Client: The site is on a bacterial four helix bundle protein, where leucines, valines and alanines lie among charged side chains. How does a nanobody cover the greasy surface without burying those charges unpaired?

The target sequence is MSRDHRKLRVFVLADDLVTTIDTITQQFPVTERFGLQSQLRRAAVSVSCNIVEGSARRSTGEYLNFLNIAAGSASEARYLVELSCRLGFLREEA

The starting nanobody is QVQLVETGGGLVQTGGSLRLSCKASGRTLLIIEMGWFRQAPGKERDFVAKIRKYSGEETYADSVKGRFTISRDNASNMVYLLMNNLKPEDTAVYYCAALDILSFLLYLEDPFAYWGQGTQVTVSS

Backbone model:
């Protein structure tokens, strides 16, 4: 049984995360456009995309597998933000 | 790895107003919703209000609609609860709480994974 991802609370929250990452990385220098900015934005989008893909699957087990993949992408996004702060591209509070 | 610190509690008279503040610090990127809960002596912890970090969508318990206002300052990682027209039944310890999307994705847990230590609000007759 598939789900409409737009009705899932987890998708709405992940979509908010994408918007946040896009906004905070706009100030990255041009030299990082294809480096940290690209990787961080890709990790954030991967969270929501895996939720969308999981919601289209028929079984609960497949859905949960995609949520686990989304969690991996969220972990990656968190790491990349922390790295960006250490490298001076973001303030600590971001 | 997220710390929440509430301030602004105290004693007020019925009909009075109070503003609670909550400062979030630490690894806050994956905190995407924050809110307030309260617990009166001998009662269960009750939802009061929550706000989504970026859209700003606010949700209130019916018992506080029209009297309480939640707001957020993203630049300072602050969440506020303005409480107007206070009643004795609003007396409780008020807790700030934060939703971590990673915990939700991994464990399907209670969506509010982080909690402050609480601040006492007492409304006298």
């Amino acid at each position: 049984m598939s789900r409409d991802h737009r009705k899932l609370r987890v998708f709405v929250l992940a979509d908010d995360l994408v918007t946040t990452i896009d906004t905070i990385t706009q100030q990255f220098p041009v030299t990082e456009r294809f480096g940290l900015q690209s990787q961080l934005r890709r990790a954030a989008v991967s969270v929501s995309c895996n939720i969308v893909e999981g919601s289209a699957r028929r079984s609960t087990g497949e859905y949960l597998n995609f949520l686990n993949i989304a969690a991996g992408s969220a972990s990656e996004a968190r790491y990349l933000v922390e790295l960006s702060c250490r490298l001076g591209f973001l303030r600590e509070e971001a | 790895q997220v710390q929440l610190v509430e301030t602004g509690g105290g004693l007020v008279q019925t009909g009075g107003s109070l503003r609670l503040s909550c400062k979030a610090s630490g690894r806050t990127l994956l905190i995407i919703e924050m809110g307030w809960f309260r617990q009166a002596p001998g009662k269960e912890r009750d939802f009061v209000a929550k706000i989504r970090k970026y859209s700003g969508e606010e949700t209130y318990a019916d018992s506080v609609k029209g009297r309480f206002t939640i707001s957020r300052d993203n630049a300072s990682n602050m969440v506020y609860l303005l409480m107007n027209n206070l009643k004795p039944e609003d007396t409780a310890v008020y807790y700030c709480a934060a939703l971590d999307i990673l915990s939700f994705l991994l464990y399907l847990e209670d969506p509010f994974a982080y909690w402050g230590q609480g601040t006492q609000v007492t409304v006298s007759s």

Consultant: That depends on shape as well as chemistry. All structures and outcomes here are computed, so statements about affinity are predictions with no measurement behind them. Numbering runs sequentially along each chain, without an antibody scheme. Edited residues are always the binder's, and the residues they contact are the target's.

At the start, which is our first working design, CDR1 reaches the target's L17, R78 and E82, CDR2 meets D16 and T20, and CDR3 lies against V10, L13, L67 and A71.

Client: What does F104S/L105I/L108I do in CDR3?

Consultant: Predicted affinity is about the same, so the working design stays. Serine gives up the ring's packing on the target's V10 and only grazes L13. I105 moves from V10, I51, A70 and A71 to A14 and V47, and I108 leaves L67. The pose shifts, and new contacts from the binder's L29 and L102 may compensate.

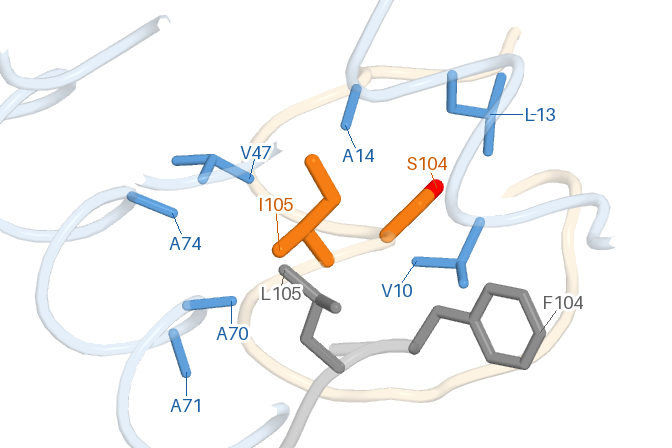
L105I and F104S near the target's V10, L13, A14 and V47, with old side chains gray, new ones orange and target residues blue. These views use one predicted model apiece and draw its polar contacts as dashes; a bond that most other predictions lack is treated as absent in the text.

Client: And R27N/L105P?

Consultant: This mutant has lower predicted affinity and no reliable pose. Asparagine lacks the charge with which R27 pairs with the target's E82. Proline restricts the backbone and lacks leucine's reach toward V10 and I51. Either could be responsible.

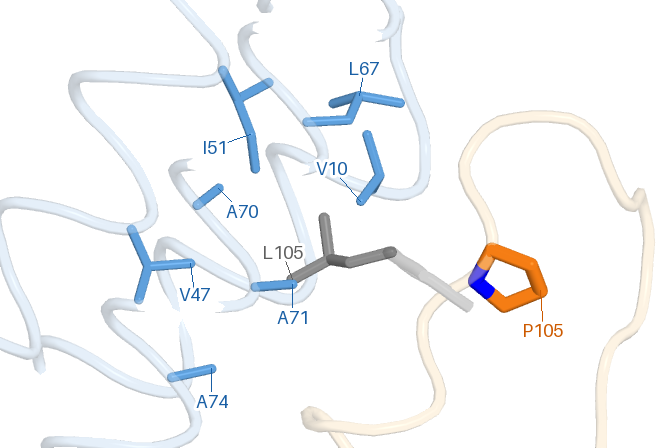
L105P laid onto the earlier pose, near the target's V10, I51, A70 and A71.

Client: How does I32W/I101V/L105I fare?

Consultant: Predicted affinity drops. Tryptophan in CDR1 extends from the target's L13 to D16, L17 and T20, but the shorter V101 loses A14, and I105 again trades leucine's partners for others. Broader contact at one position does not ensure a better interface.

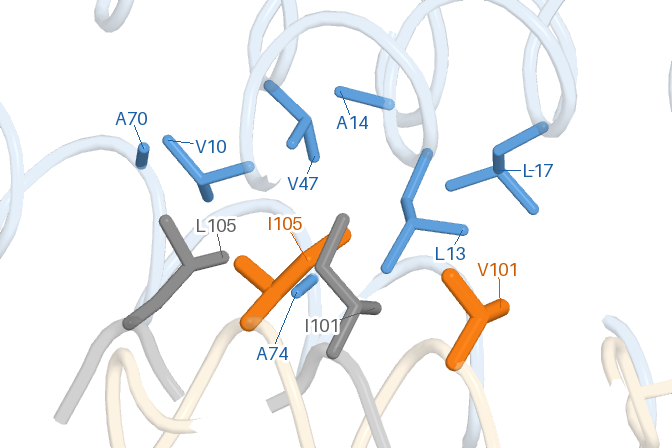
L105I and I101V near the target's L13, A14, V47 and A74.

Client: What about L30V/I101S?

Consultant: It is lower in predicted affinity, and its placement is uncertain. L30 in CDR1 lies on the target's L17, A74 and R78, and I101 in CDR3 on L13 and A14. Shrinking both, and making one polar, plausibly removes too much hydrophobic surface.

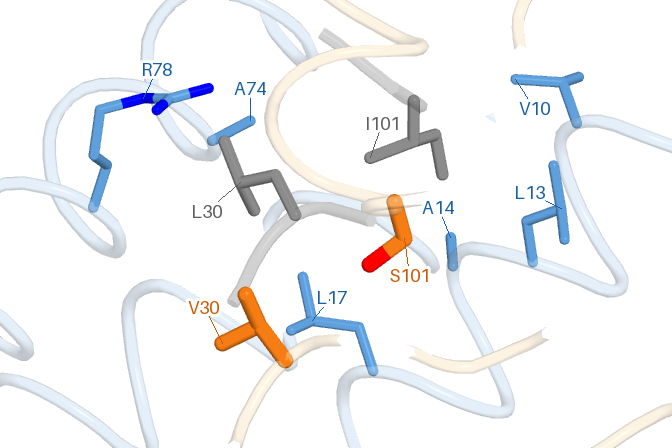
I101S and L30V near the target's L13, A14, L17 and R78.

Client: What happens with R27K alone?

Consultant: Predicted affinity hardly moves. Lysine keeps the salt bridge to the target's E82. It escapes the like charge of R78 but also stops packing against it, so the effects may cancel.

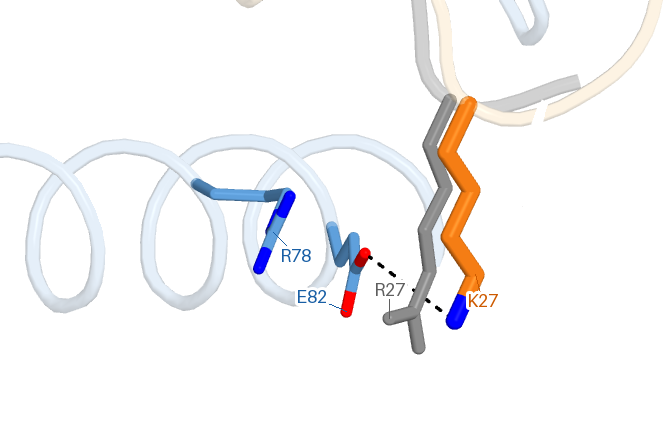
R27K beside the target's R78 and E82.

Client: And R27K/L29F/F104Y?

Consultant: The prediction is again level, and we keep the starting design. K27 pairs with the target's E82 and E92. F29 holds V81 while exchanging L17 and I21 for I24 and C85, and Y104 adds R9 to its partners. The larger rings are accommodated without evident benefit.

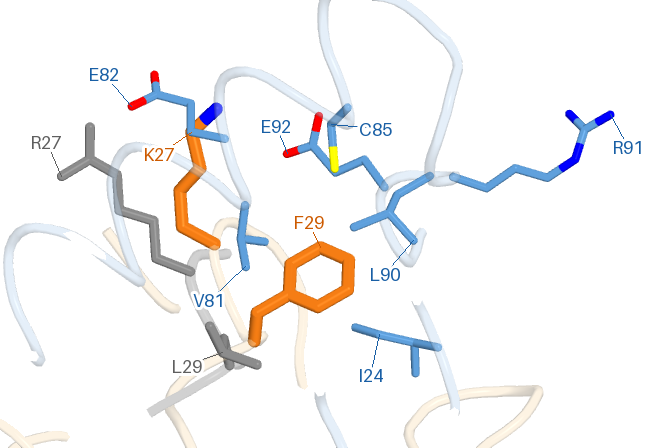
L29F and R27K near the target's I24, V81, E82, C85 and E92.

Client: What does I32L/L102Y give?

Consultant: Much higher predicted affinity, making this the working design. L32 keeps the target's L13 and adds L17. In CDR3, tyrosine spreads from A71 across A74, S75 and R78; small side chains on a helix can leave room for a flat ring. The binder's T28 also gains a backbone hydrogen bond to the target's E92. This mutant cannot separate the two edits.

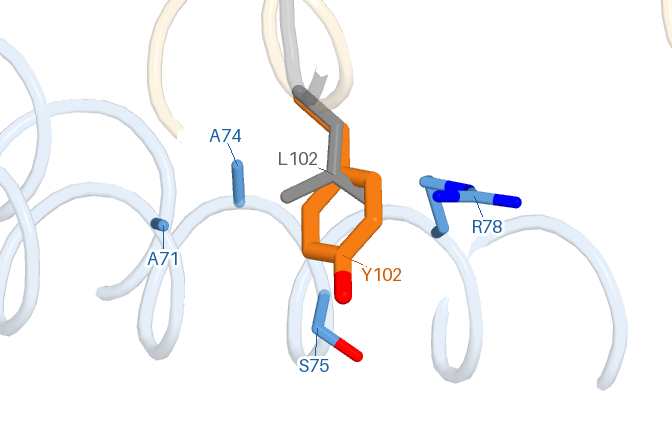
L102Y against the target's A71, A74, S75 and R78.

Client: Suppose we reverse one of them with L32I.

Consultant: Predicted affinity falls sharply. Isoleucine leaves the target's L13 and L17 for T20, the pose shifts, and the binder's L29 and L30 lose contacts. Y102 is therefore insufficient by itself. Branching next to the backbone may fit poorly in this arrangement, so L32 stays.

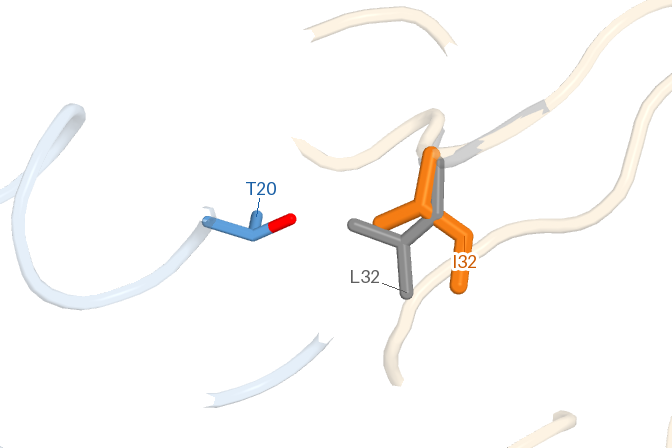
L32I near the target's T20, with the old binder laid onto the new pose.

Client: How about G26R/I101Y?

Consultant: It is far lower in predicted affinity, with no dependable pose. G26 in CDR1 only brushes the target's E92 and E93. Arginine might seem suited to those acids, but it removes glycine's backbone freedom, while tyrosine may crowd the space at 101. Neither explanation is established.

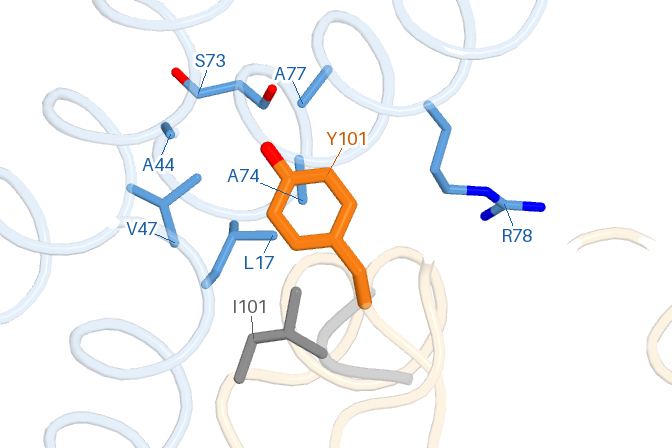
I101Y laid onto the earlier pose, near the target's L17, V47, A74 and A77.

Client: What does E33D do?

Consultant: It lowers predicted affinity greatly. E33, in CDR1, forms a salt bridge with the target's R9. Aspartate, one carbon shorter, loses that bridge and sits near the like charge of D16 in a shifted pose. Reach seems to matter here as well as charge.

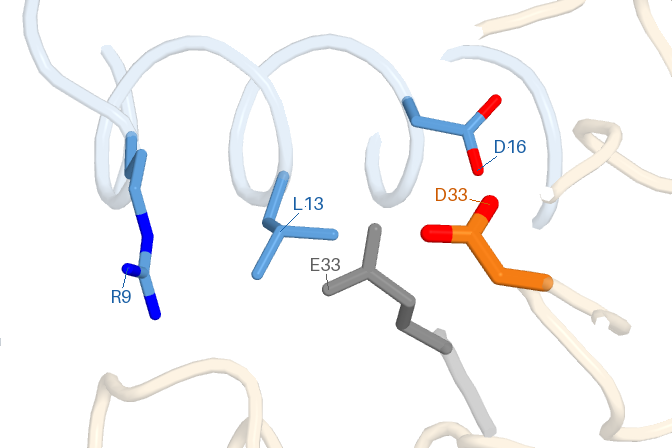
E33D near the target's R9, L13 and D16.

Client: And L30G?

Consultant: Predicted affinity is much lower. L30 now rests on the target's R78 and V81, whereas glycine only skims T20. The pose moves, and the binder's R27 and T28 lose their polar links to the target's E82 and E92. The leucine probably helps seat CDR1.

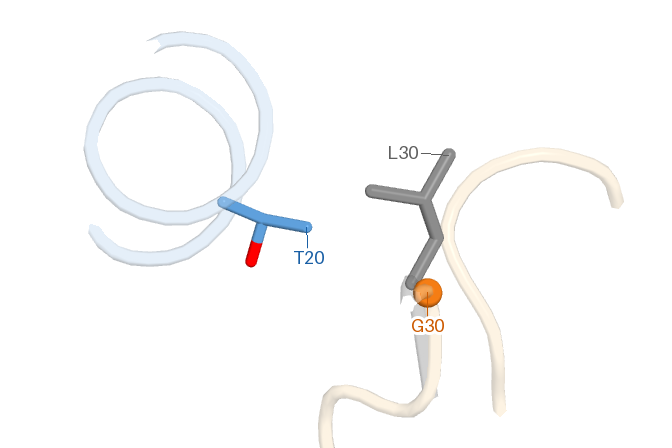
L30G near the target's T20, with the old binder laid onto the new pose.

Client: What comes of T28R/L29N?

Consultant: Lower predicted affinity. The hydrogen bond at 28 moves from the target's E92 to the backbone of E93, and N29 leaves V81, L90 and E92 for I24. As the pose shifts, the binder's L30 and R27 lose contacts too, which may outweigh gains in CDR3.

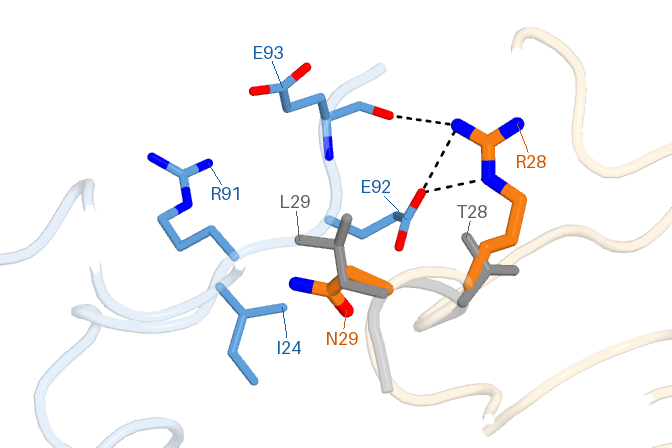
L29N and T28R near the target's I24, E92 and E93, with the old binder laid onto the new pose.

Client: What about Y54Q in CDR2?

Consultant: Predicted affinity rises, and Q54 joins the working design. Tyrosine by now packs only on the target's T19, while glutamine reaches D16 as well. A slimmer, flexible side chain may fit this edge better. The binder's L32 also gains D16, and its L29 a backbone hydrogen bond to E92.

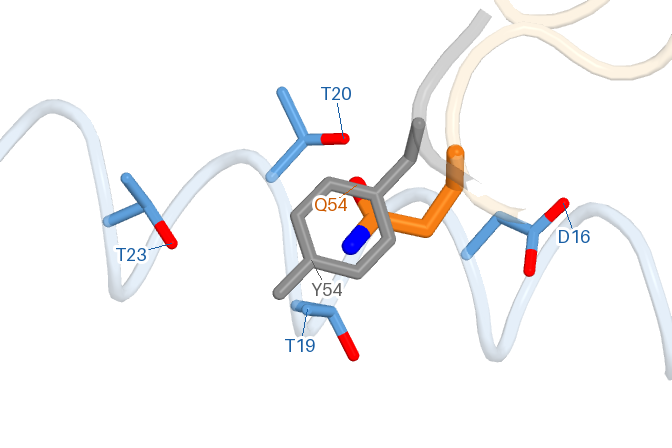
Y54Q beside the target's D16, T19, T20 and T23.

Client: How does S29 look as part of L29S/Y102L/P111D?

Consultant: The mutant has higher predicted affinity, and all three edits carry forward. Serine surrenders leucine's packing on the target's I24, V81, L90 and E92. In a new pose, L102 sits on R78, V81 and E82, with a backbone hydrogen bond to R78. The binder's G26 pairs backbone to backbone with the target's E93, and its R27 lies on C85 and E92. Position 111 in CDR3 has no lasting contact before or after. The gain may come from this rearrangement, but no single edit can be credited.

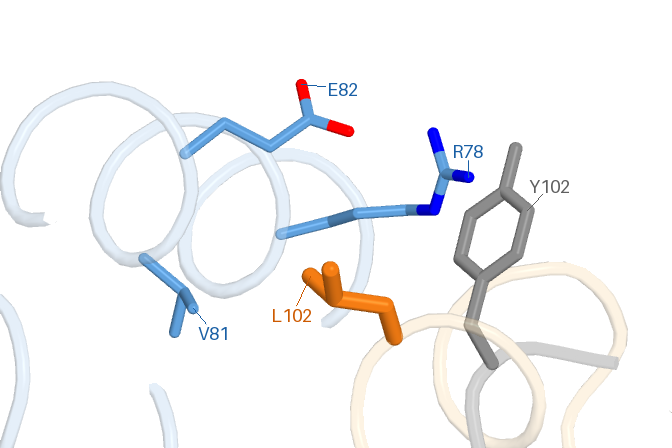
Y102L near the target's R78, V81 and E82, with the old binder laid onto the new pose.

Client: And E33Q/L99S?

Consultant: Predicted affinity is essentially unchanged, so neither is kept. E33 no longer bridges to the target's R9 in this pose, which may make its charge dispensable. Q33 packs on L13, while S99 in CDR3 lets go of it.

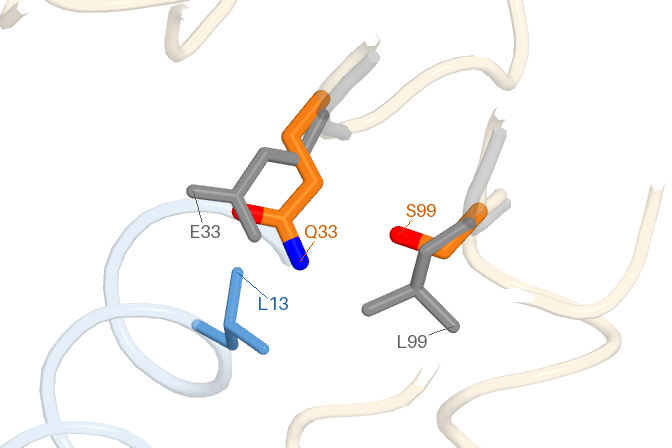
E33Q and L99S around the target's L13.

Client: What does S29L/R52S do?

Consultant: Predicted affinity goes down steeply. Leucine recovers the target's V81, L90 and E92, but the pose shifts and the newer contacts of the binder's G26 and R27 disappear. In CDR2, serine loses arginine's salt bridge to D16 and its packing on V12. Both edits could contribute.

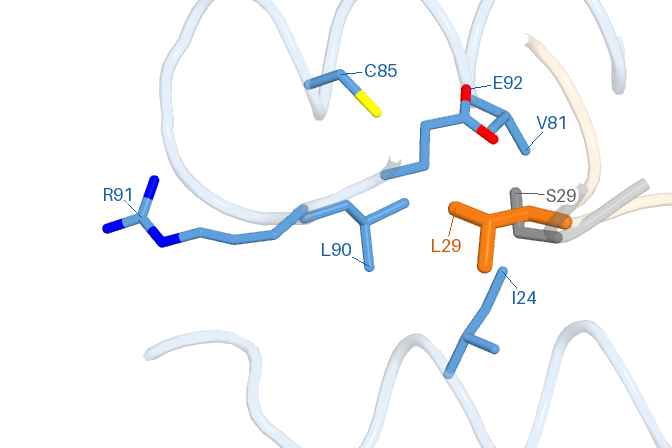
S29L near the target's V81, L90 and E92, with the old binder laid onto the new pose.

Client: What about L32I in this background?

Consultant: It makes little difference to predicted affinity, and L32 remains. Both isomers pack on the target's L13 and D16. The earlier penalty apparently depends on the surrounding pose and sequence.

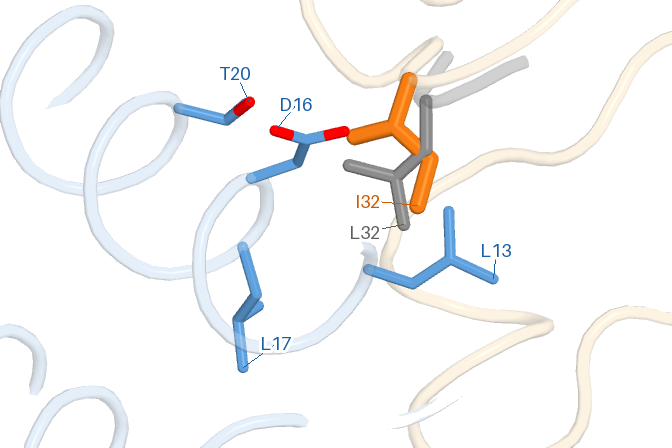
L32I near the target's L13, D16, L17 and T20.

Client: How does L32F/R52N/L106R fare?

Consultant: Its predicted affinity is far lower. F32 leaves the target's L13, lying on D16, L17 and T20. N52 offers D16 a hydrogen bond in place of a salt bridge. In CDR3, R106 loses leucine's packing on R78 and may be repelled by its charge. The blame cannot be divided.

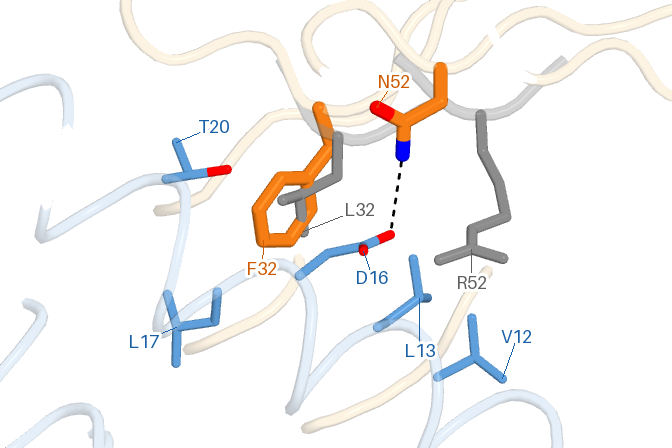
L32F and R52N near the target's V12, L13, D16 and T20.

Client: And Q54L?

Consultant: Predicted affinity holds about steady, so Q54 stays. Leucine packs on the target's D16 and T19 without glutamine's hydrogen bond to T19, suggesting that fit matters more here than polarity.

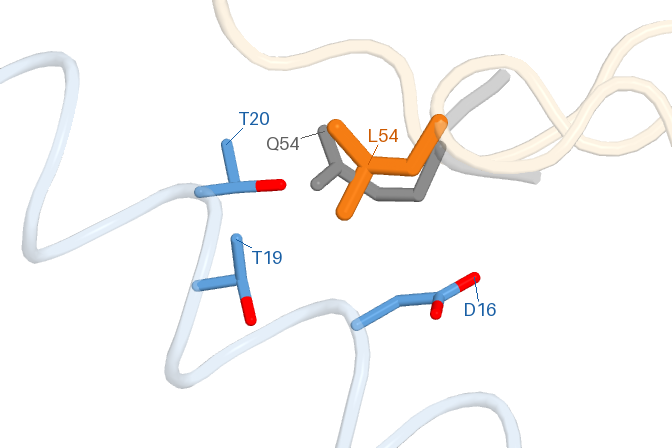
Q54L beside the target's D16, T19 and T20.

Client: Which design is best overall?

Consultant: The one carrying L29S/I32L/Y54Q/P111D, with position 102 back at leucine. Its predicted affinity is much higher than the start's, and its interface is confidently modelled.

Its sequence is QVQLVETGGGLVQTGGSLRLSCKASGRTSLILEMGWFRQAPGKERDFVAKIRKQSGEETYADSVKGRFTISRDNASNMVYLLMNNLKPEDTAVYYCAALDILSFLLYLEDDFAYWGQGTQVTVSS

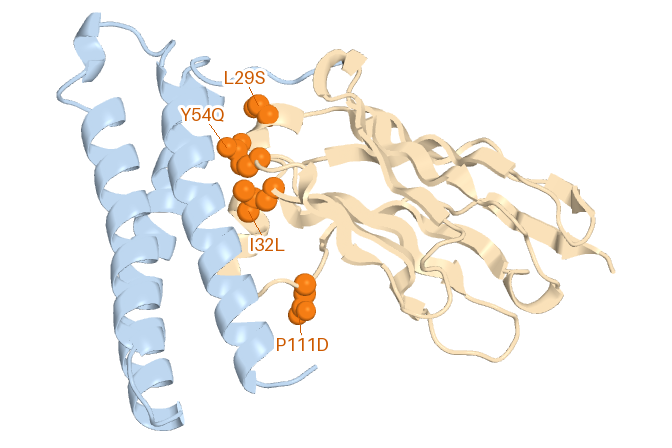
The whole final complex, with the target pale blue, the binder pale orange and side chains that differ from the start as orange spheres.

Client: So what does this target want from a binder?

Consultant: The predictions favor a hydrophobic center with matched charges around it. In CDR3, I101, L102, F104, L105 and L108 cover the target's helices around L13, L17, A74, R78 and V81, though several are only ever edited in combination. CDR1 adds L30 on the target's V81 and a medium aliphatic side chain at 32 on L13, with leucine the safer choice.

At the rim, they favor the binder's R52 against the target's D16, its R27 against E92 and its D110 against R9, with G26 bonded to the E93 backbone. Glutamine or leucine suits 54, and serine at 29 accompanies the final pose.

They disfavor glycine at 30, and aspartate at 33 where glutamate reaches the target's R9. Mutants with aromatics at 32, replacements at 101 or a lost charge at 52 also fare worse, although other edits accompany them. Judge each edit in its current pose, because the same substitution can be costly in one and harmless in another.